# Mutations at an antibody interface with inorganic pyrophosphatase

Target, inorganic pyrophosphatase: MEEREAFWKAIEKLVRASNIVIDRPKGTAHPRFPDFIYKIDYGYLENTSSMDQGGIDVWVGTDSRKQIDAIMCIVDLMKRDSEIKILIGCTEEEKEIVCQTHNETEYMKGILIRR

Starting antibody Fv: VH: DVQLQESGPSLVKPSQTLSLTCSVTGDSITKNGWSWIRKFPGNRLEYMGYVVNPENISYNPSLKSRISITRDTSKNQYYLDLNSVTTEDTATYYCANGFLEYWGQGTLVTVSA VL: DIVLTQSPATLSVTPGNSVSLSCRASQSVNNLLHWYQQKSHESPRLLIKAASERFSGIPSRFSGSGSGTDFTLSINSVETEDFGMYFCQQQDTGNATFGGGTKLEIK

The site consists mostly of target loops. Heavy-chain CDR-H2 meets an aromatic patch around Phe33 and Phe36, while CDR-H1 and CDR-H3 converge on Tyr107, near Met78. The light chain touches Arg80.

Antibody residues are marked HC (heavy chain) or LC (light chain) and numbered sequentially along each chain; unmarked residues belong to the target. All structures and binding effects are computed, not measured, and may be mistaken. Each variant is built on and compared with the incumbent, the best design so far, and its mutation is carried forward only if it takes that place.

## 1. HC Gly98→Phe

HC Gly98, in CDR-H3, only grazes Met78 and Tyr107. Phenylalanine here is predicted to destabilize the complex severely. No reliable pose emerges, perhaps because there is no room for a ring.

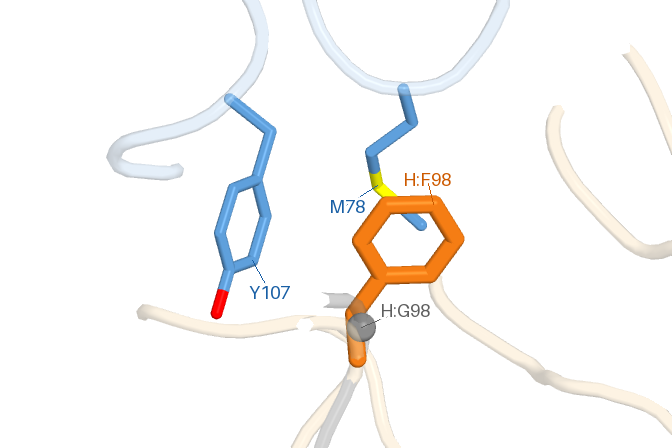
HC Gly98→Phe beside Met78 and Tyr107, with the old residue gray, the new one orange and target residues blue. In every panel, a dashed line is a polar contact in that particular model; only those that persist from model to model count as bonds in the text.

## 2. HC Pro54→His

HC Pro54, in CDR-H2, rests against His30, Phe33 and Phe36. Predicted binding is essentially unchanged. Histidine keeps all three partners, while HC Glu55 loses Tyr38 and gains a salt bridge to Lys85, one of several shifts that may cancel out.

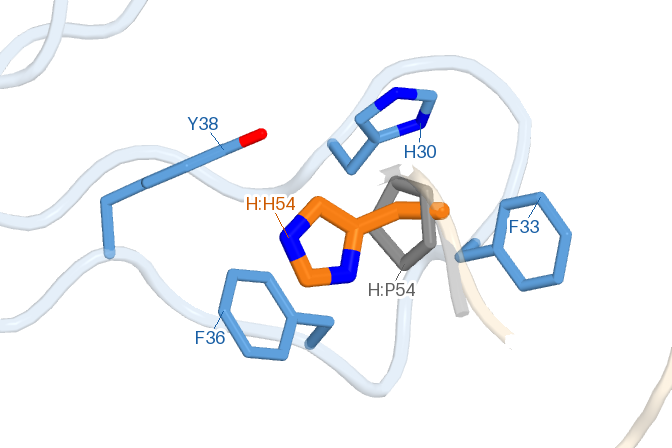
HC Pro54→His with His30, Phe33, Phe36 and Tyr38.

## 3. HC Tyr50→Ile

HC Tyr50 of CDR-H2 lies against Met78. The variant is predicted to bind more weakly. Isoleucine still reaches Met78, but neighbouring residues lose packing with Phe36 and Tyr38, suggesting that the tyrosine helps position the loop.

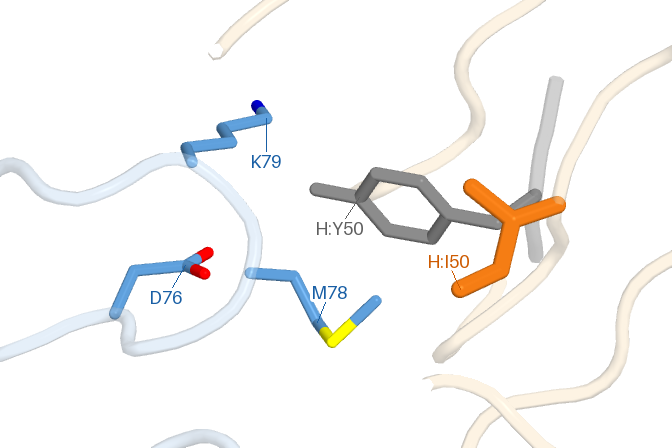
HC Tyr50→Ile with Asp76, Met78 and Lys79.

## 4. HC Gly98→Ser

Serine replaces the glycine that skims Met78 and Tyr107. This is predicted to destabilize the complex, though less than phenylalanine. The pose is again uncertain; even a small side chain may crowd this spot.

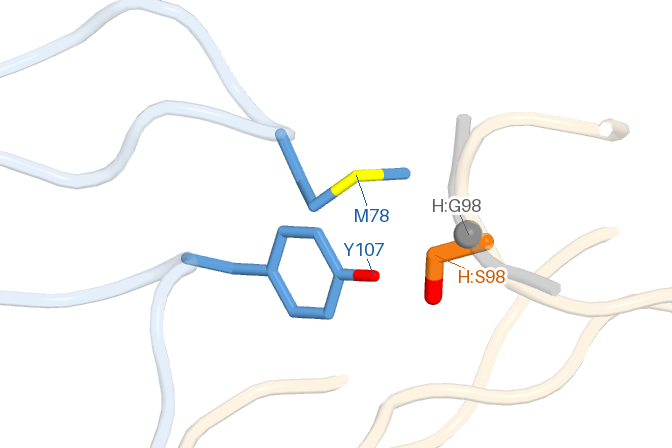
HC Gly98→Ser near Met78 and Tyr107.

## 5. HC Asn97→Arg

HC Asn97, in CDR-H3, makes marginal contact with Tyr107. With arginine, the antibody is predicted to bind more weakly. The contact stays marginal and no salt bridge forms with nearby Glu106, so the contacts leave the loss unexplained.

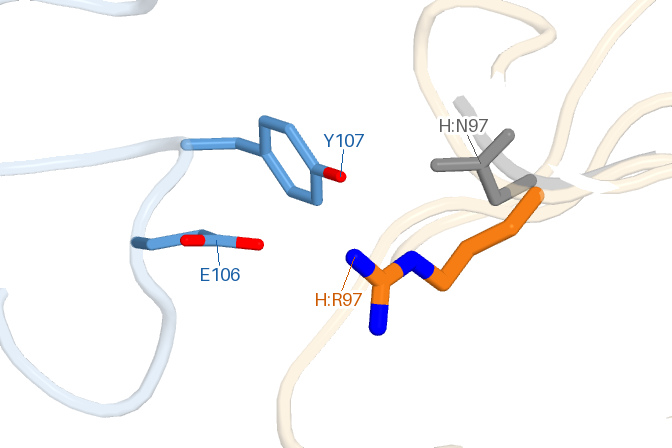
HC Asn97→Arg with Glu106 and Tyr107.

## 6. HC Ile57→Pro

HC Ile57 of CDR-H2 leans on Phe33. The mutation is predicted to destabilize the complex greatly. The antibody cannot be placed with confidence, possibly because proline's constrained backbone distorts the loop.

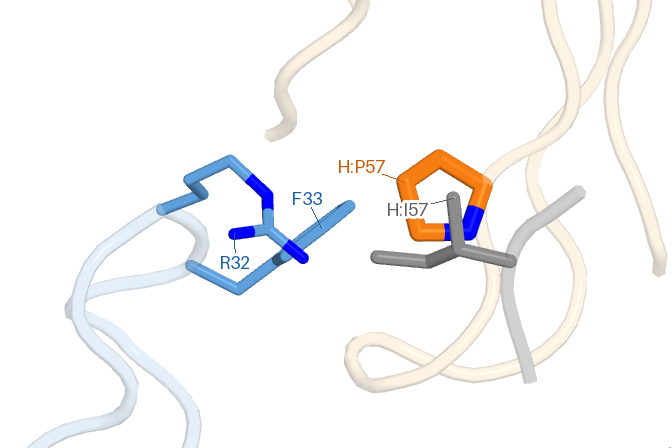
HC Ile57→Pro with Arg32 and Phe33.

## 7. HC Asn32→Pro

In CDR-H1, HC Asn32 both hydrogen-bonds to and packs against Tyr107. The proline variant is predicted to bind far more weakly. It has no dependable pose; losing the amide and stiffening the backbone could both contribute.

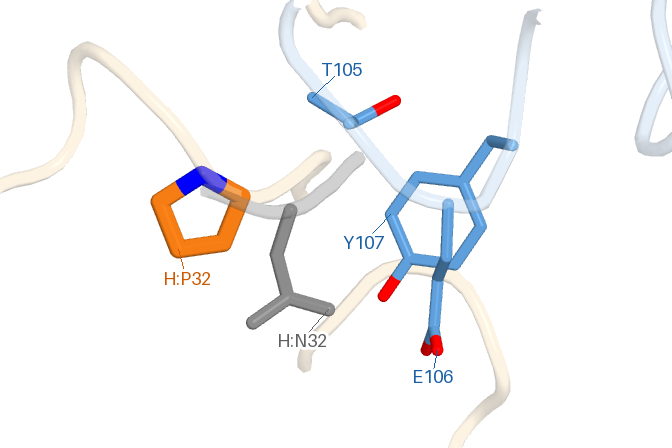
HC Asn32→Pro beside Thr105, Glu106 and Tyr107.

## 8. HC Phe99→Val

HC Phe99, in CDR-H3, spans Leu77, Met78 and Tyr107. Valine is predicted to destabilize the complex. The binding geometry becomes uncertain, and valine is probably too short to cover this hydrophobic surface.

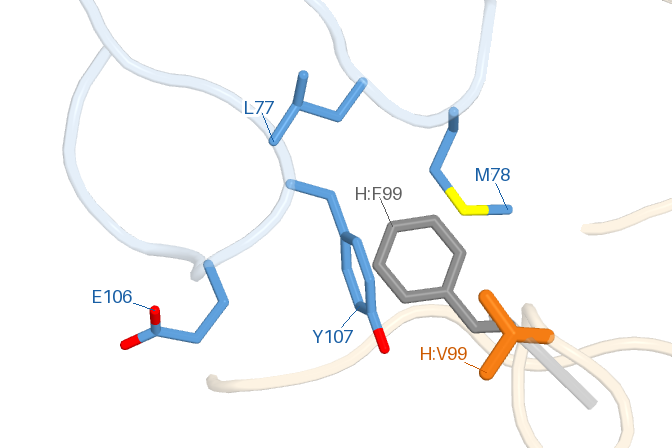
HC Phe99→Val with Leu77, Met78, Glu106 and Tyr107.

## 9. HC Glu55→Trp

HC Glu55, in CDR-H2, packs against Tyr38 and Tyr42 and hydrogen-bonds to both. Tryptophan is predicted to stabilize the complex, and this variant becomes the incumbent.

HC Trp55 contacts Phe36, Tyr42, Trp59, Thr101, His102 and Met108. It keeps a hydrogen bond to Tyr42 and adds one to Lys79 involving the backbone. Meanwhile, HC Thr30 gains a hydrogen bond to Glu104, and HC Lys31 pairs backbone to backbone with Glu106. The indole probably fills this largely aromatic pocket better than a carboxylate does.

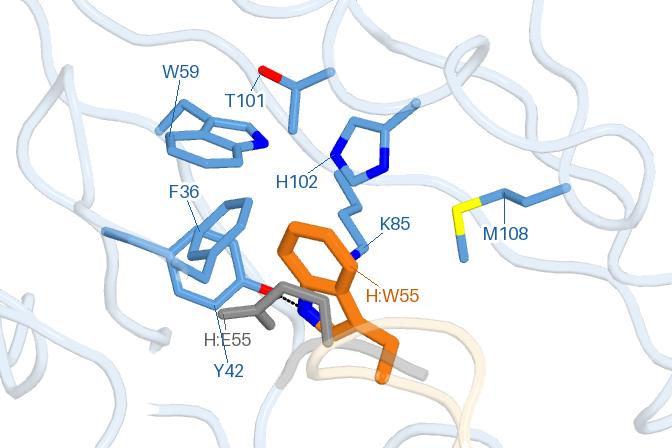
HC Glu55→Trp among Phe36, Tyr42, Trp59, Lys85, Thr101, His102 and Met108.

## 10. HC Gly98→Lys

In the new incumbent, the backbone of HC Gly98 hydrogen-bonds to Tyr107. With lysine, the antibody is predicted to bind much more weakly. The side chain meets Met78, but the backbone bond disappears, as do the HC Thr30 contacts with Glu104. As with phenylalanine and serine, a side chain seems to obstruct close approach.

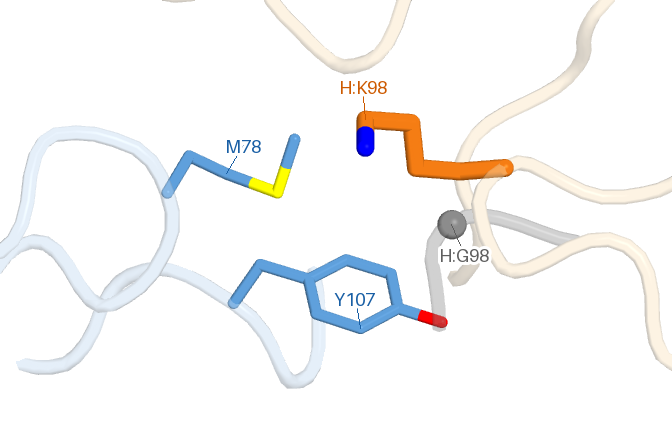
HC Gly98→Lys against Met78 and Tyr107.

## 11. HC Gly33→Met

HC Gly33 of CDR-H1 just brushes Tyr107. Methionine is predicted to destabilize the complex sharply. It packs against Met78 and Tyr107, but the CDR-H1 bonds to Glu104 and Glu106 are lost, suggesting that the loop is displaced.

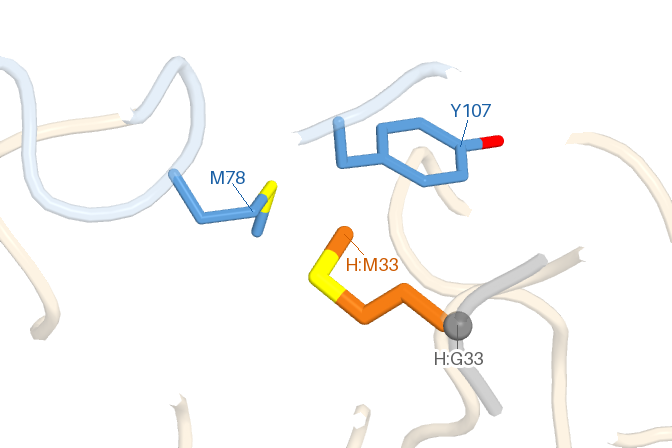
HC Gly33→Met with Met78 and Tyr107.

## 12. HC Asn56→Asp

HC Asn56, in CDR-H2, hydrogen-bonds to Asp76 and lies against Lys79. The mutation leaves predicted binding about level. Aspartate gives up the hydrogen bond and puts a negative charge near Asp76, but still contacts Lys79, whose positive charge may compensate.

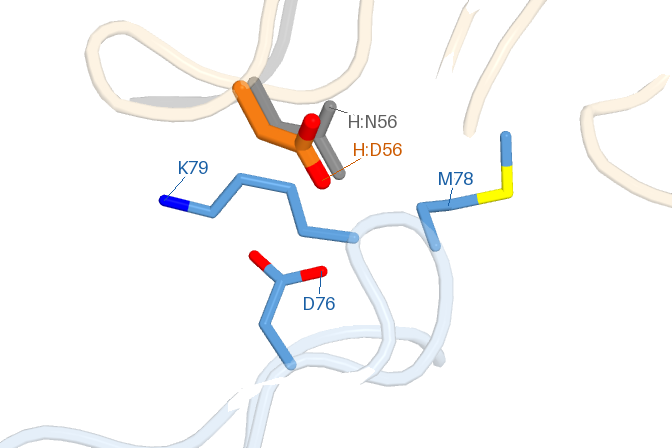
HC Asn56→Asp with Asp76, Met78 and Lys79.

## 13. LC Thr93→Gly

LC Thr93, in CDR-L3, sits against Lys79. Removing its side chain has little predicted effect. Glycine retains only faint contact with Met78 and Lys79, so the threonine's packing appears dispensable.

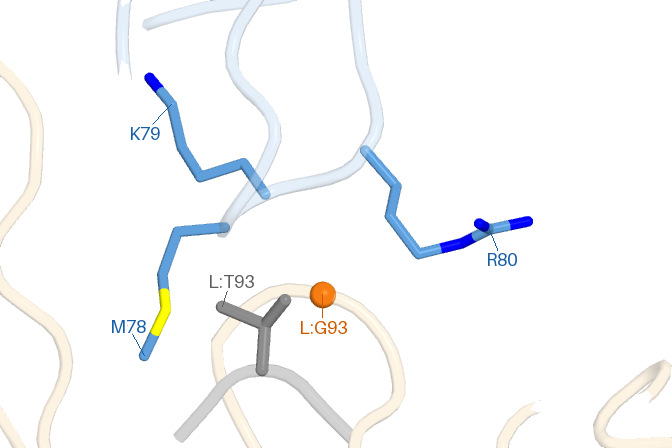
LC Thr93→Gly near Met78, Lys79 and Arg80.

## 14. HC Val52→His

HC Val52 of CDR-H2 nestles against Thr105 and Tyr107. The histidine variant is predicted to bind more weakly. It adds Met78 packing and a hydrogen bond to Thr105, yet HC Thr30 loses Glu104 and HC Gly98 loses its bond to Tyr107. The larger ring may push the neighbouring loops away.

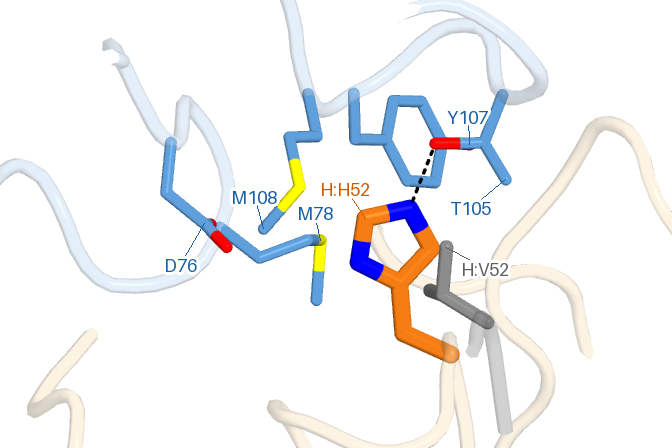
HC Val52→His with Asp76, Met78, Thr105, Tyr107 and Met108.

## 15. HC Gly33→Pro

Proline replaces the CDR-H1 glycine at the edge of Tyr107. This is predicted to destabilize the complex, though less than methionine. Packing with Met78 and Tyr107 again comes with loss of the Glu104 and Glu106 bonds, consistent with a shifted loop.

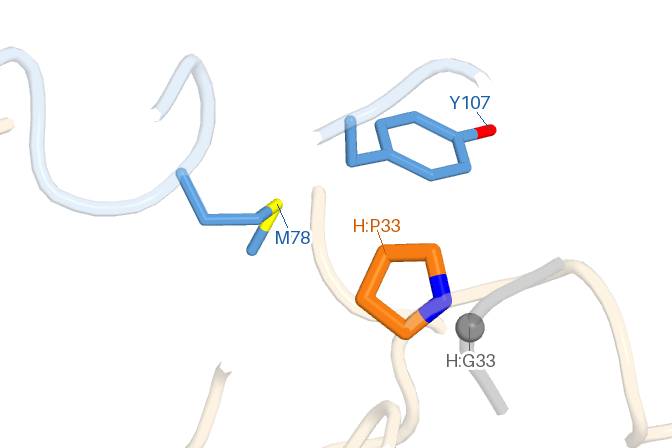
HC Gly33→Pro beside Met78 and Tyr107.

## 16. HC Pro54→Phe

HC Pro54 still contacts His30, Phe33 and Phe36. With phenylalanine, the antibody is predicted to bind far more weakly. The ring also reaches Tyr38, but HC Trp55 loses Phe36 and HC Thr30 loses its bond to Glu104. Histidine was tolerated beside HC Glu55, so the trouble may be crowding between two bulky neighbours.

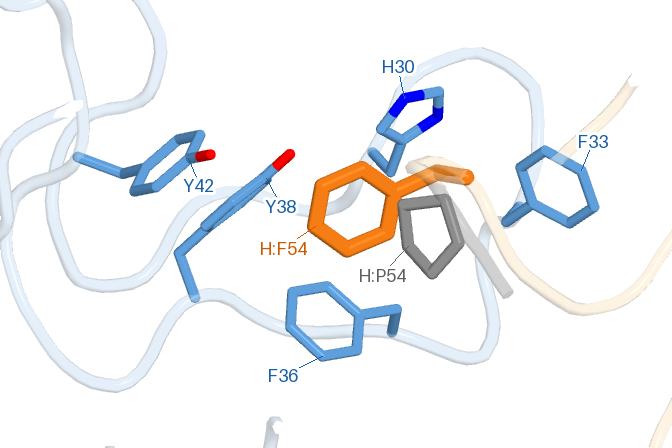
HC Pro54→Phe with His30, Phe33, Phe36, Tyr38 and Tyr42.

## 17. HC Gly33→Ser

This mutation puts a small polar side chain on the glycine bordering Tyr107. It is predicted to destabilize the complex strongly. Serine touches Met78 and Tyr107, but HC Val52 and HC Gly98 lose their hold on Tyr107, and HC Trp55 loses Met108. Size alone cannot explain the results here; glycine's backbone freedom may matter too.

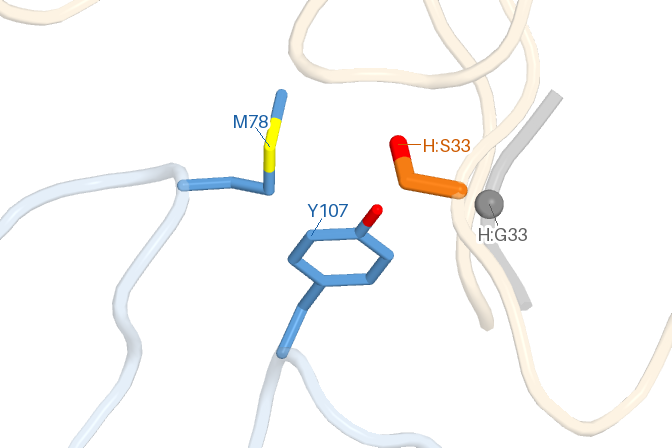
HC Gly33→Ser with Met78 and Tyr107.

## 18. HC Asn56→Ser

Serine replaces the asparagine that bonds to Asp76 and packs against Lys79. The variant is predicted to bind much more tightly and becomes the incumbent. Serine keeps the Asp76 hydrogen bond and releases Lys79, while LC Thr93 gains contact with Arg80. These modest shifts do not fully explain the gain, though a shorter side chain may relieve crowding that asparagine and aspartate share.

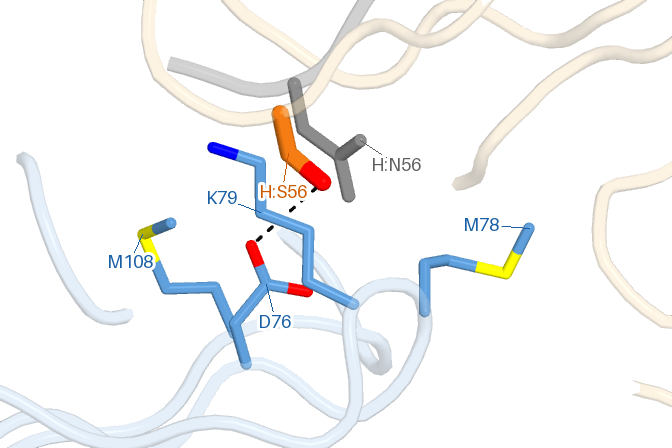
HC Asn56→Ser with Asp76, Met78, Lys79 and Met108.

## The resulting design

The best design carries HC Glu55→Trp + HC Asn56→Ser. It is predicted to bind far more tightly than the starting antibody, with a confidently modelled interface.

Final sequence: VH: DVQLQESGPSLVKPSQTLSLTCSVTGDSITKNGWSWIRKFPGNRLEYMGYVVNPWSISYNPSLKSRISITRDTSKNQYYLDLNSVTTEDTATYYCANGFLEYWGQGTLVTVSA VL: DIVLTQSPATLSVTPGNSVSLSCRASQSVNNLLHWYQQKSHESPRLLIKAASERFSGIPSRFSGSGSGTDFTLSINSVETEDFGMYFCQQQDTGNATFGGGTKLEIK

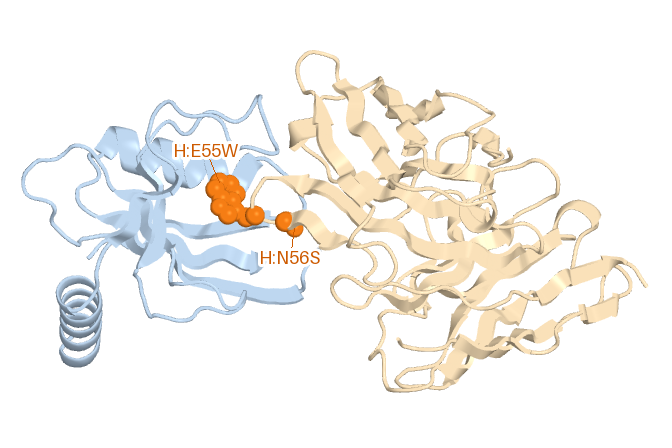
The final complex, with the target pale blue, the antibody pale orange and the mutated side chains as orange spheres.

## What the predictions favor

The predictions favor tryptophan at HC 55, filling the pocket around Tyr42, Trp59 and Met108, and a short hydrogen-bonding serine at HC 56, facing Asp76. Around Met78 and Tyr107, they favor aromatics at HC 50 and HC 99, compact valine at HC 52, asparagine at HC 32 and HC 97, and glycine at HC 33 and HC 98. The LC 93 side chain appears to matter little.

Changes to avoid are side chains on those two glycines, proline at HC 32 or HC 57, and phenylalanine at HC 54 beside the tryptophan. Added contacts often accompany weaker predicted binding when they cost existing hydrogen bonds to Glu104, Glu106 or Tyr107, so the models favor side chains that fit while leaving that network intact.